# Editing a nanobody against an acyl carrier protein

The target is an acyl carrier protein from Eubacteriales: MEVWNIITQKIEDIKDVTVPITRESHLYTDLGFDSLAFVSLLFRLEEDFQISFGITEIEQCLQAGRLSELMESKIRERERVRRRP

The starting nanobody, numbered sequentially along its chain, is: QVQLQESGGGLVQPGGSLRLSCAASGSPIILYFMGWYRQPPGKQREWVATIFPTGLLLYADSVKGRFAISRDNAKNTVYLQMNDLKPEDTAVYYCNAVRGRDVSWGQGTQVTVSS

A model of the two together, with the target as the first chain:
């Protein structure tokens, strides 16, 4: 249910991480991501949540906690659009 | 699709410097996550540095402060300036380009740091 738990599961599905994932964890330097893994993570999240990341927003996704916050914001924005014509 | 060719590798003494080049063709590199990776002898390939389409630079902790990634969009070329080289920097260095599902790798260039 919580966005944080979903993100940590997706990260573990993509990379064999050897340390606990924290909100401060940097995807590249702490969790062993490269750009292929990073782009794959973003595509999976966009598909699963029916959201879209902008190119400048991608830079906010380098730490797991920041990705979670961006995801929550995108989900709230999408729910507002769906409420009323 | 983008094609990549690395150059500039060689033999250098500890403390020395090298500049690697990655010439790209087929598409403008500004559209891609451009990166350098390396494979040390007998080890798995590891990430070294990335330049985002926006120009954001990221480095592995092991090279931060010693290596600098850059690009020249007019020449469609990415560079890796490597300073204060150490024996553990010995590896085949690969250039990589990622845009969505479009992924390209170069053939690699050997860097050997030895006394």
């Amino acid at each position: 249910m919580e966005v944080w738990n979903i993100i940590t599961q997706k990260i573990e599905d993509i990379k064999d991480v050897t340390v606990p994932i924290t909100r401060e964890s940097h995807l590249y330097t702490d969790l062993g991501f490269d750009s292929l893994a990073f782009v794959s993570l973003l595509f999976r999240l966009e598909e699963d949540f029916q959201i879209s990341f902008g190119i400048t927003e991608i830079e906010q996704c380098l730490q797991a906690g920041r990705l979670s916050e961006l995801m929550e914001s995108k989900i709230r924005e999408r729910e507002r659009v769906r409420r009323r014509p | 699709q983008v094609q990549l060719q690395e150059s500039g590798g060689g033999l250098v003494q500890p403390g020395g410097s090298l500049r690697l080049s990655c010439a790209a063709s087929g598409s403008p590199i500004i559209l891609y996550f451009m990166g350098w990776y390396r494979q040390p002898p007998g080890k798995q390939r590891e990430w070294v540095a990335t330049i985002f389409p926006t120009g954001l630079l990221l480095y592995a902790d092991s090279v931060k402060g010693r290596f600098a990634i850059s690009r020249d969009n007019a020449k469609n070329t990415v560079y890796l300036q490597m300073n204060d080289l150490k024996p553990e920097d010995t590896a085949v260095y690969y250039c990589n380009a990622v845009r969505g599902r479009d992924v390209s790798w170069g053939q690699g260039t050997q860097v050997t740091v030895s006394s």

All structures and effects on binding described here come from computer predictions, and none has been measured.

## What happens with G100I?

Replacing Gly100 in the binder's CDR3 loop with isoleucine is predicted to improve binding. Glycine has no side chain and only grazes the target's Val39 and Phe43, whereas Ile100 packs against both. These hydrophobic residues lie about a turn apart on one face of a helix, and covering them with a branched hydrocarbon is the likely source of the gain. This design becomes the current lead.

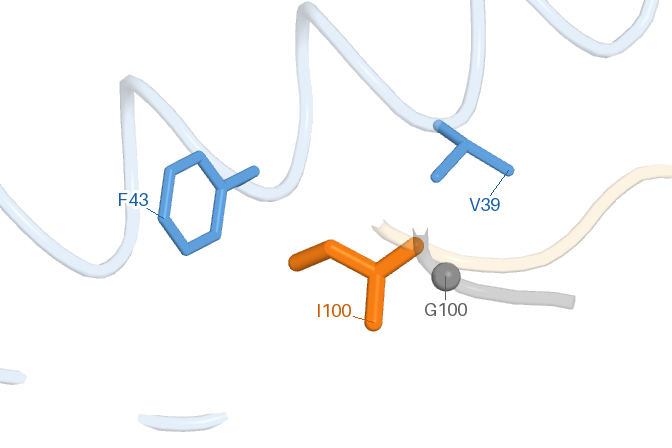
G100I beside the target's Val39 and Phe43, with the old residue in gray, the new one in orange and target residues in blue. These views use one predicted model apiece and draw its polar contacts as dashes; only those that persist from model to model count as bonds in the text.

## What does R99W do?

Tryptophan in place of Arg99, the neighbouring CDR3 residue, is predicted to impair binding. The arginine only brushes the target's Val39, and the tryptophan does little more, lightly touching Val39 and Ile55. A large ring usually pays off when it is buried, and in this design it seems to find no snug place. The current lead keeps Arg99.

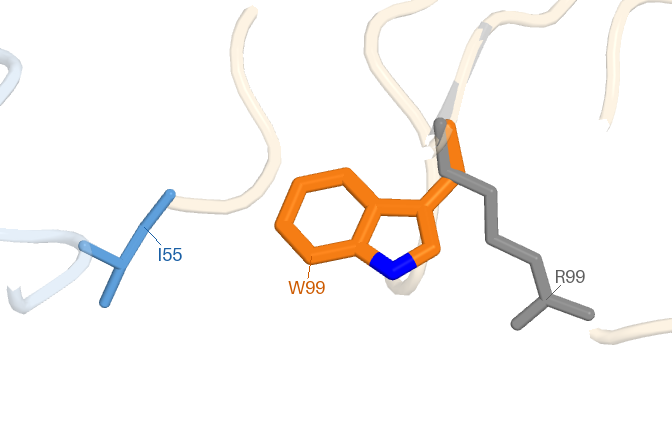
R99W with the target's Ile55.

## How does V98L affect the design?

Lengthening CDR3's Val98 to leucine leaves predicted binding about the same. Valine rests on the target's Ser35 and Val39, and leucine keeps those contacts while reaching Leu36. The binder's Tyr37 also engages Leu36, through packing and a hydrogen bond to its backbone.

Elsewhere, the binder's Phe33 trades the target's Ser35 for Ile58, and the binder's Thr54 loses its contact with the target's Ile55. The gains and losses may simply cancel. Val98 stays.

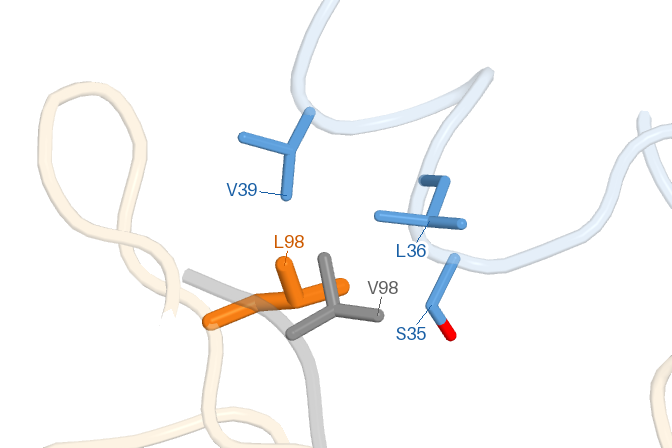
V98L with the target's Ser35, Leu36 and Val39.

## What follows from V98Q?

With glutamine at the same position, the prediction is impaired binding. Gln98 lies against the target's Leu36 but gives up valine's packing on Ser35 and Val39. Its polar amide probably suits this largely hydrophobic stretch of helix less well than valine or leucine does. The edit is dropped.

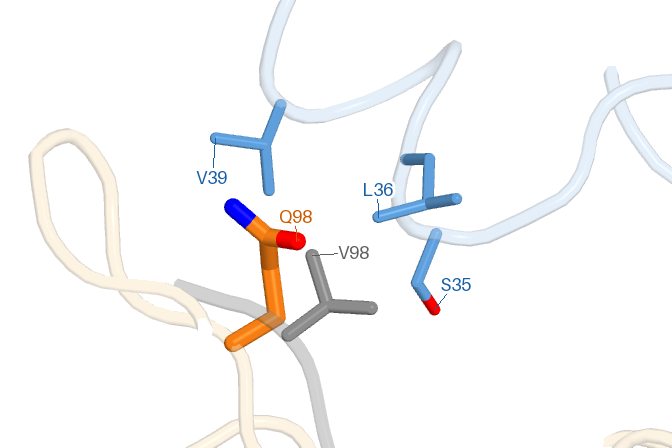
V98Q with the target's Ser35, Leu36 and Val39.

## How does L58W+R101Y fare?

Putting tryptophan at CDR2 position 58 and tyrosine at CDR3 position 101 is predicted to impair binding severely. In the current lead, the binder's Leu58 sits against the target's Tyr28 and Leu62, and its Arg101 lies on the target's Phe43.

The edited binder cannot be placed on the target with confidence, so there are no dependable new contacts to compare. A bulky ring might crowd either site, but the effects of the two edits cannot be separated. Neither is kept.

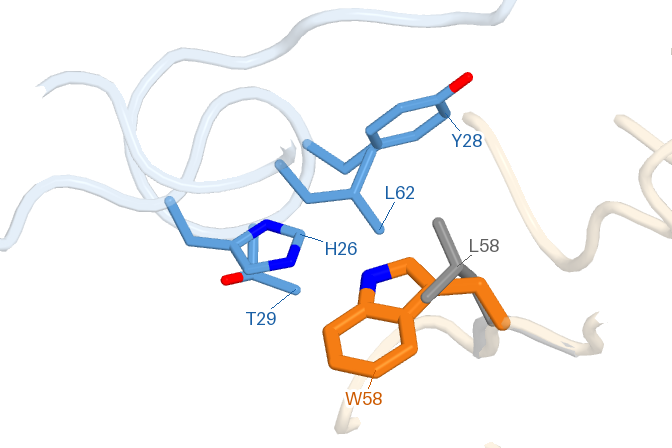
The L58W edit with the target's His26, Tyr28, Thr29 and Leu62.

## What does Y59K do?

Swapping the binder's Tyr59, in CDR2, for lysine makes little difference to predicted binding. Each side chain has only a glancing contact with the target's Thr29. The position appears to lie at the rim of the interface, where an aromatic ring has little to cover and a positive charge finds no partner. The current lead is unchanged.

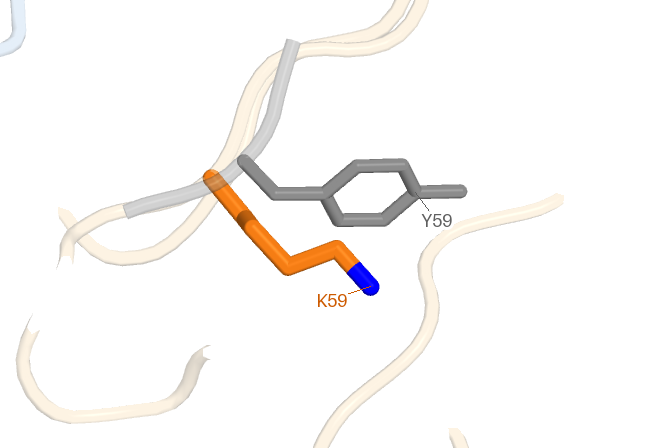
Y59K, with no target residue close enough to be drawn.

## What happens with Y59E?

Glutamate at position 59 also leaves predicted binding essentially unchanged. The faint touch on the target's Thr29 disappears, and Glu59 of the binder makes no lasting contact in its place. The binder's Tyr37 gains a hydrogen bond to the target's Asp34, with no evident net benefit. Since opposite charges give the same outcome, this position probably contributes little to recognition. Tyr59 is retained.

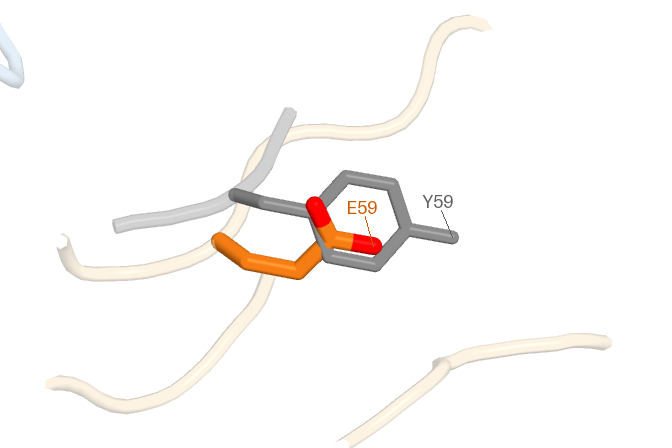
Y59E, with no target residue near enough to be shown.

## How does L58R affect the design?

Changing the binder's Leu58 to arginine is expected to impair binding. Leucine packs on the target's Tyr28 and Leu62, while arginine holds on to Tyr28 alone. Other CDR2 packing slips too: Phe52 leaves the target's Phe38, Thr54 leaves Ile55, and Leu56 leaves the target's Glu59.

There are some gains, as the binder's Tyr37 hydrogen-bonds to Asp34 and touches Leu36, and the Thr54 backbone bonds to the target's Glu59. They apparently do not make up for placing a long, charged side chain on a hydrophobic spot. Leu58 stays.

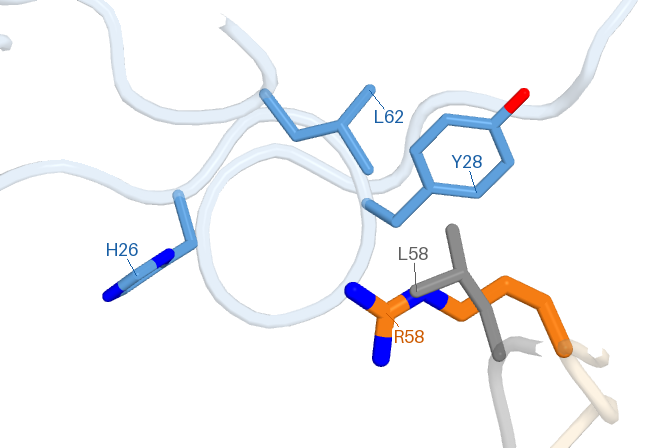
L58R with the target's His26, Tyr28 and Leu62.

## What follows from F33L+T54S?

Shrinking CDR1's Phe33 to leucine and CDR2's Thr54 to serine is predicted to improve binding greatly. The binder's Phe33 packs on the target's Ser35, Phe38 and Val39, and of these Leu33 keeps only Ser35. Ser54 preserves threonine's hydrogen bond to the target's Glu59 but sheds its packing on Ile55 and Glu59.

In CDR2, Phe52, Leu56 and Leu58 also lose contact with the target's Phe38, Glu59 and Leu62, respectively. In return, the binder's Ile100 reaches Leu42 and Glu46, and its Tyr37 hydrogen-bonds to Asp34. Smaller side chains may let the binder settle with CDR3 closer to the target's helix, though neither edit can be credited alone. Both are carried into the current lead.

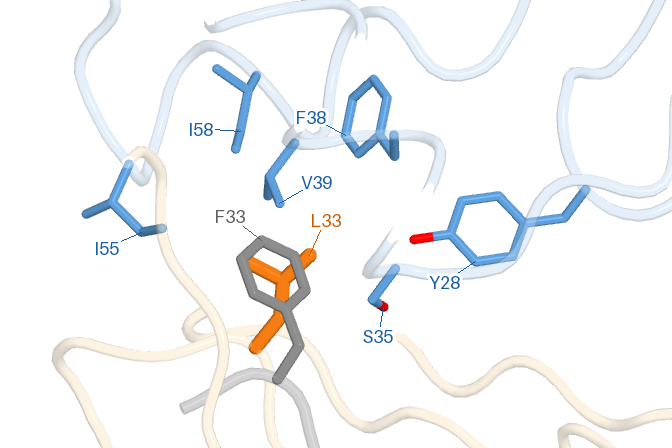
The F33L edit with the target's Tyr28, Ser35, Phe38, Val39, Ile55 and Ile58.

## What does R99W do alongside Leu33 and Ser54?

In this setting, tryptophan at position 99 is predicted to improve binding. Arg99 merely skims the target's Val39 and Ile55. Trp99 nestles among Val39, Leu42, Phe53, Gly54, Ile55 and Ile58, a mostly hydrophobic pocket well suited to a broad ring. The binder's Phe52 gains contact with the target's Ile58, and Val98 with Leu36, while Arg101 loses a salt bridge to Glu46.

The same edit was predicted to impair binding before F33L+T54S. A plausible explanation is that the binder's Phe33, which lay on Val39, took up room that tryptophan needs, although a role for Ser54 cannot be excluded. An edit's value can depend on its neighbours. Trp99 joins the current lead.

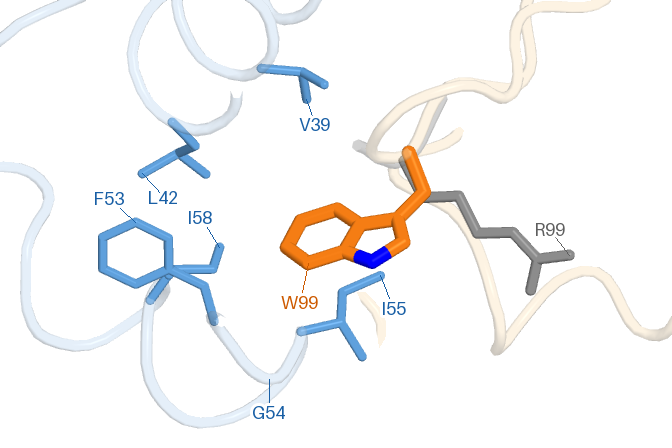
R99W with the target's Val39, Leu42, Phe53, Gly54, Ile55 and Ile58.

## How does L33F+W99Y fare?

A steep loss of binding is predicted when phenylalanine returns to position 33 and tyrosine replaces Trp99. In the current lead, Leu33 touches the target's Ser35 and Ile55 while Trp99 fills the adjoining pocket. With both edits, the model finds no reliable way to seat the binder.

Phenylalanine may crowd the pocket, tyrosine may fill it poorly or bury an unpaired hydroxyl, or both may happen. This design cannot distinguish those possibilities, and both edits are discarded.

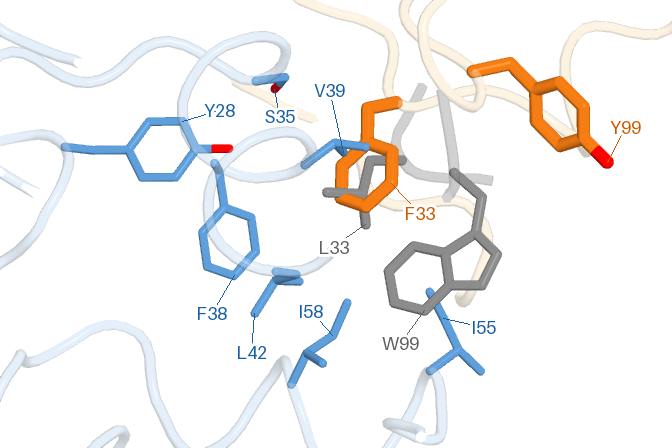
L33F+W99Y with the target's Tyr28, Ser35, Phe38, Val39, Leu42, Ile55 and Ile58.

## What happens with V103L?

Predicted binding holds steady when Val103, near the end of CDR3, becomes leucine. Both side chains pack on the target's Leu36, and the extra carbon reaches nothing new. Either aliphatic residue seems adequate here, and the current lead keeps valine.

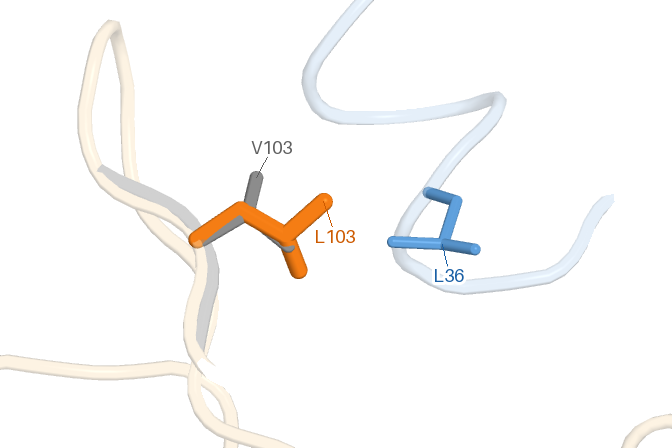
V103L with the target's Leu36.

## How does Y32D affect the design?

Aspartate in place of CDR1's Tyr32 is predicted to impair binding sharply. The tyrosine has only a slight contact with the target's Ile55, and the aspartate has no consistent contact at all. The larger changes are in CDR3, where Trp99 loses the target's Val39 and Phe53, and Val98 loses Ser35. Arg101 regains its salt bridge to Glu46, but that does not rescue the design.

Tyr32 may support the loop arrangement that holds Trp99 in its pocket, and a negative charge may also be unwelcome near this acidic target. Unlike the binder's Tyr59, this lightly touching residue appears to matter a great deal. It is retained.

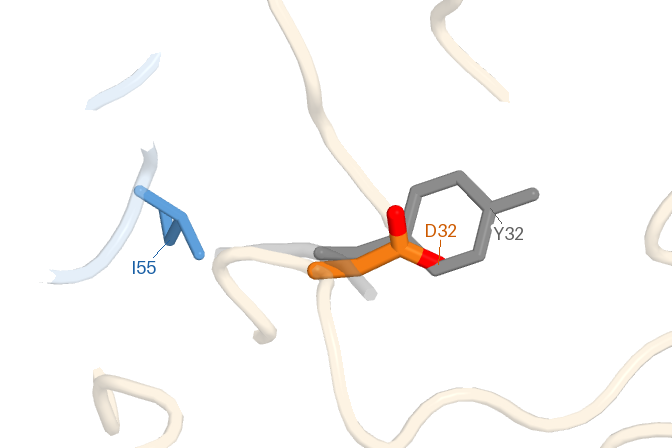
Y32D with the target's Ile55.

## What follows from L58I?

Exchanging the binder's Leu58 for isoleucine has no clear effect on predicted binding. In the current lead, leucine rests on the target's His26 and Tyr28, and isoleucine keeps only the Tyr28 contact. Set beside the arginine result, this suggests that a medium-sized hydrophobic side chain matters more than its exact branching. The edit is not adopted.

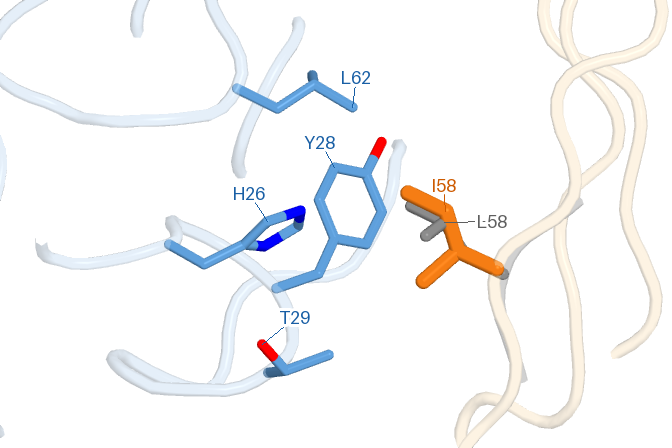
L58I with the target's His26, Tyr28, Thr29 and Leu62.

## What does L33N do?

Turning the binder's Leu33 into asparagine is predicted to impair binding heavily. Leucine packs on the target's Ser35 and Ile55, whereas the asparagine design yields no trustworthy arrangement of the complex. The two side chains are similar in size, so polarity is the likelier problem: an amide beside the hydrophobic pocket may shed water without finding hydrogen-bond partners. Leu33 stays.

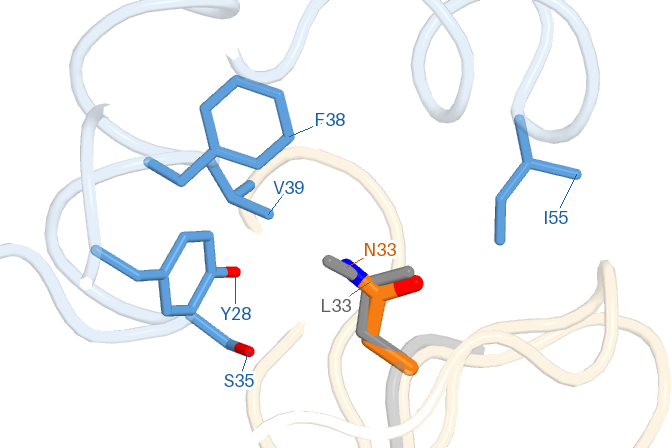
L33N, laid onto the earlier design's pose, with the target's Tyr28, Ser35, Phe38, Val39 and Ile55.

## How does I100F fare?

Phenylalanine at CDR3 position 100 brings a large predicted loss of binding. Ile100 packs on the target's Val39, Leu42, Phe43, Glu46 and Phe53, but Phe100 retains only Phe43 and Glu46. The neighbouring Trp99 also loses Val39 and Phe53.

The ring probably cannot tuck in where isoleucine does, and so disturbs the fit of both residues. Together with the glycine result, this points to a site that rewards hydrophobic bulk only in the right shape. Ile100 is kept.

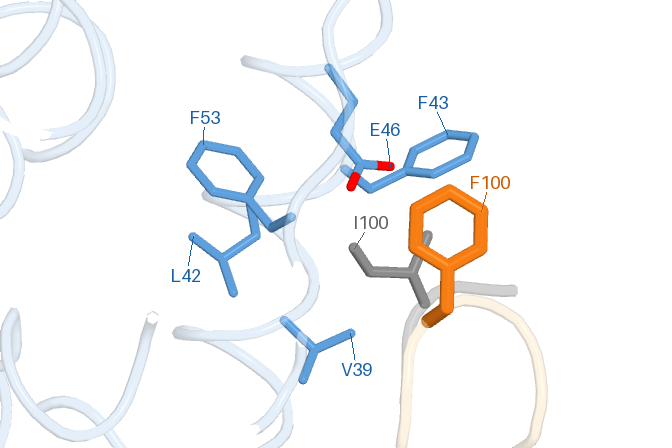
I100F with the target's Val39, Leu42, Phe43, Glu46 and Phe53.

## What does this target want from a binder?

The best design overall carries F33L+T54S+R99W+G100I. Its complex is modelled with confidence, and it is predicted to bind far better than the starting nanobody.

Its sequence is: QVQLQESGGGLVQPGGSLRLSCAASGSPIILYLMGWYRQPPGKQREWVATIFPSGLLLYADSVKGRFAISRDNAKNTVYLQMNDLKPEDTAVYYCNAVWIRDVSWGQGTQVTVSS

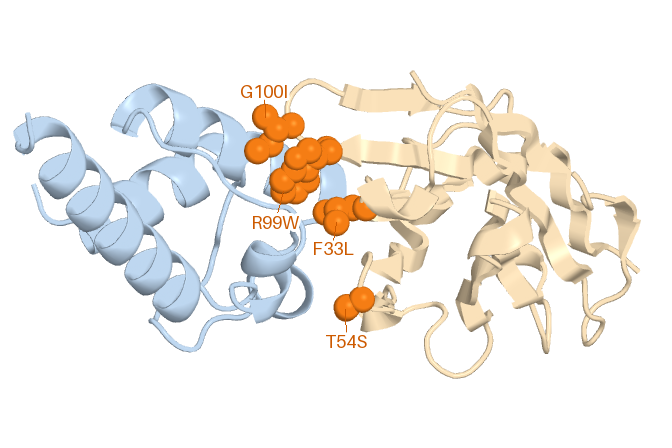
The whole final complex, with the target in pale blue, the binder in pale orange and the side chains that differ from the start as orange spheres.

Above all, the predictions favor a well-fitted hydrophobic CDR3. Trp99 fills the pocket lined by the target's Val39, Leu42, Phe53, Gly54, Ile55 and Ile58, while the branched Ile100 covers the adjoining surface toward Phe43 and Glu46. Tryptophan helps only in the design carrying Leu33 and Ser54, so the three are best kept together, with Tyr32 as likely support.

Around this core, the predictions favor aliphatic residues on the binder: valine or leucine at 98 and 103 near the target's Leu36, and leucine or isoleucine at 58 against Tyr28. The binder's Phe52 and Trp47 add aromatic packing on Tyr28, though neither was varied. Hydrogen bonds join the binder's Tyr37, Thr50 and Ser54 to the target's Asp34, Ser35 and Glu59, respectively. Binder position 59 tolerates either charge.

The predictions disfavor polar or charged replacements in or beside the hydrophobic contacts, as with Asp32, Asn33, Arg58 and Gln98 on the binder. They also disfavor phenylalanine at 100 and the pairs L58W+R101Y and L33F+W99Y. On this target, the designs that fare best match each hydrophobic side chain to the space available, even at the cost of some contacts elsewhere.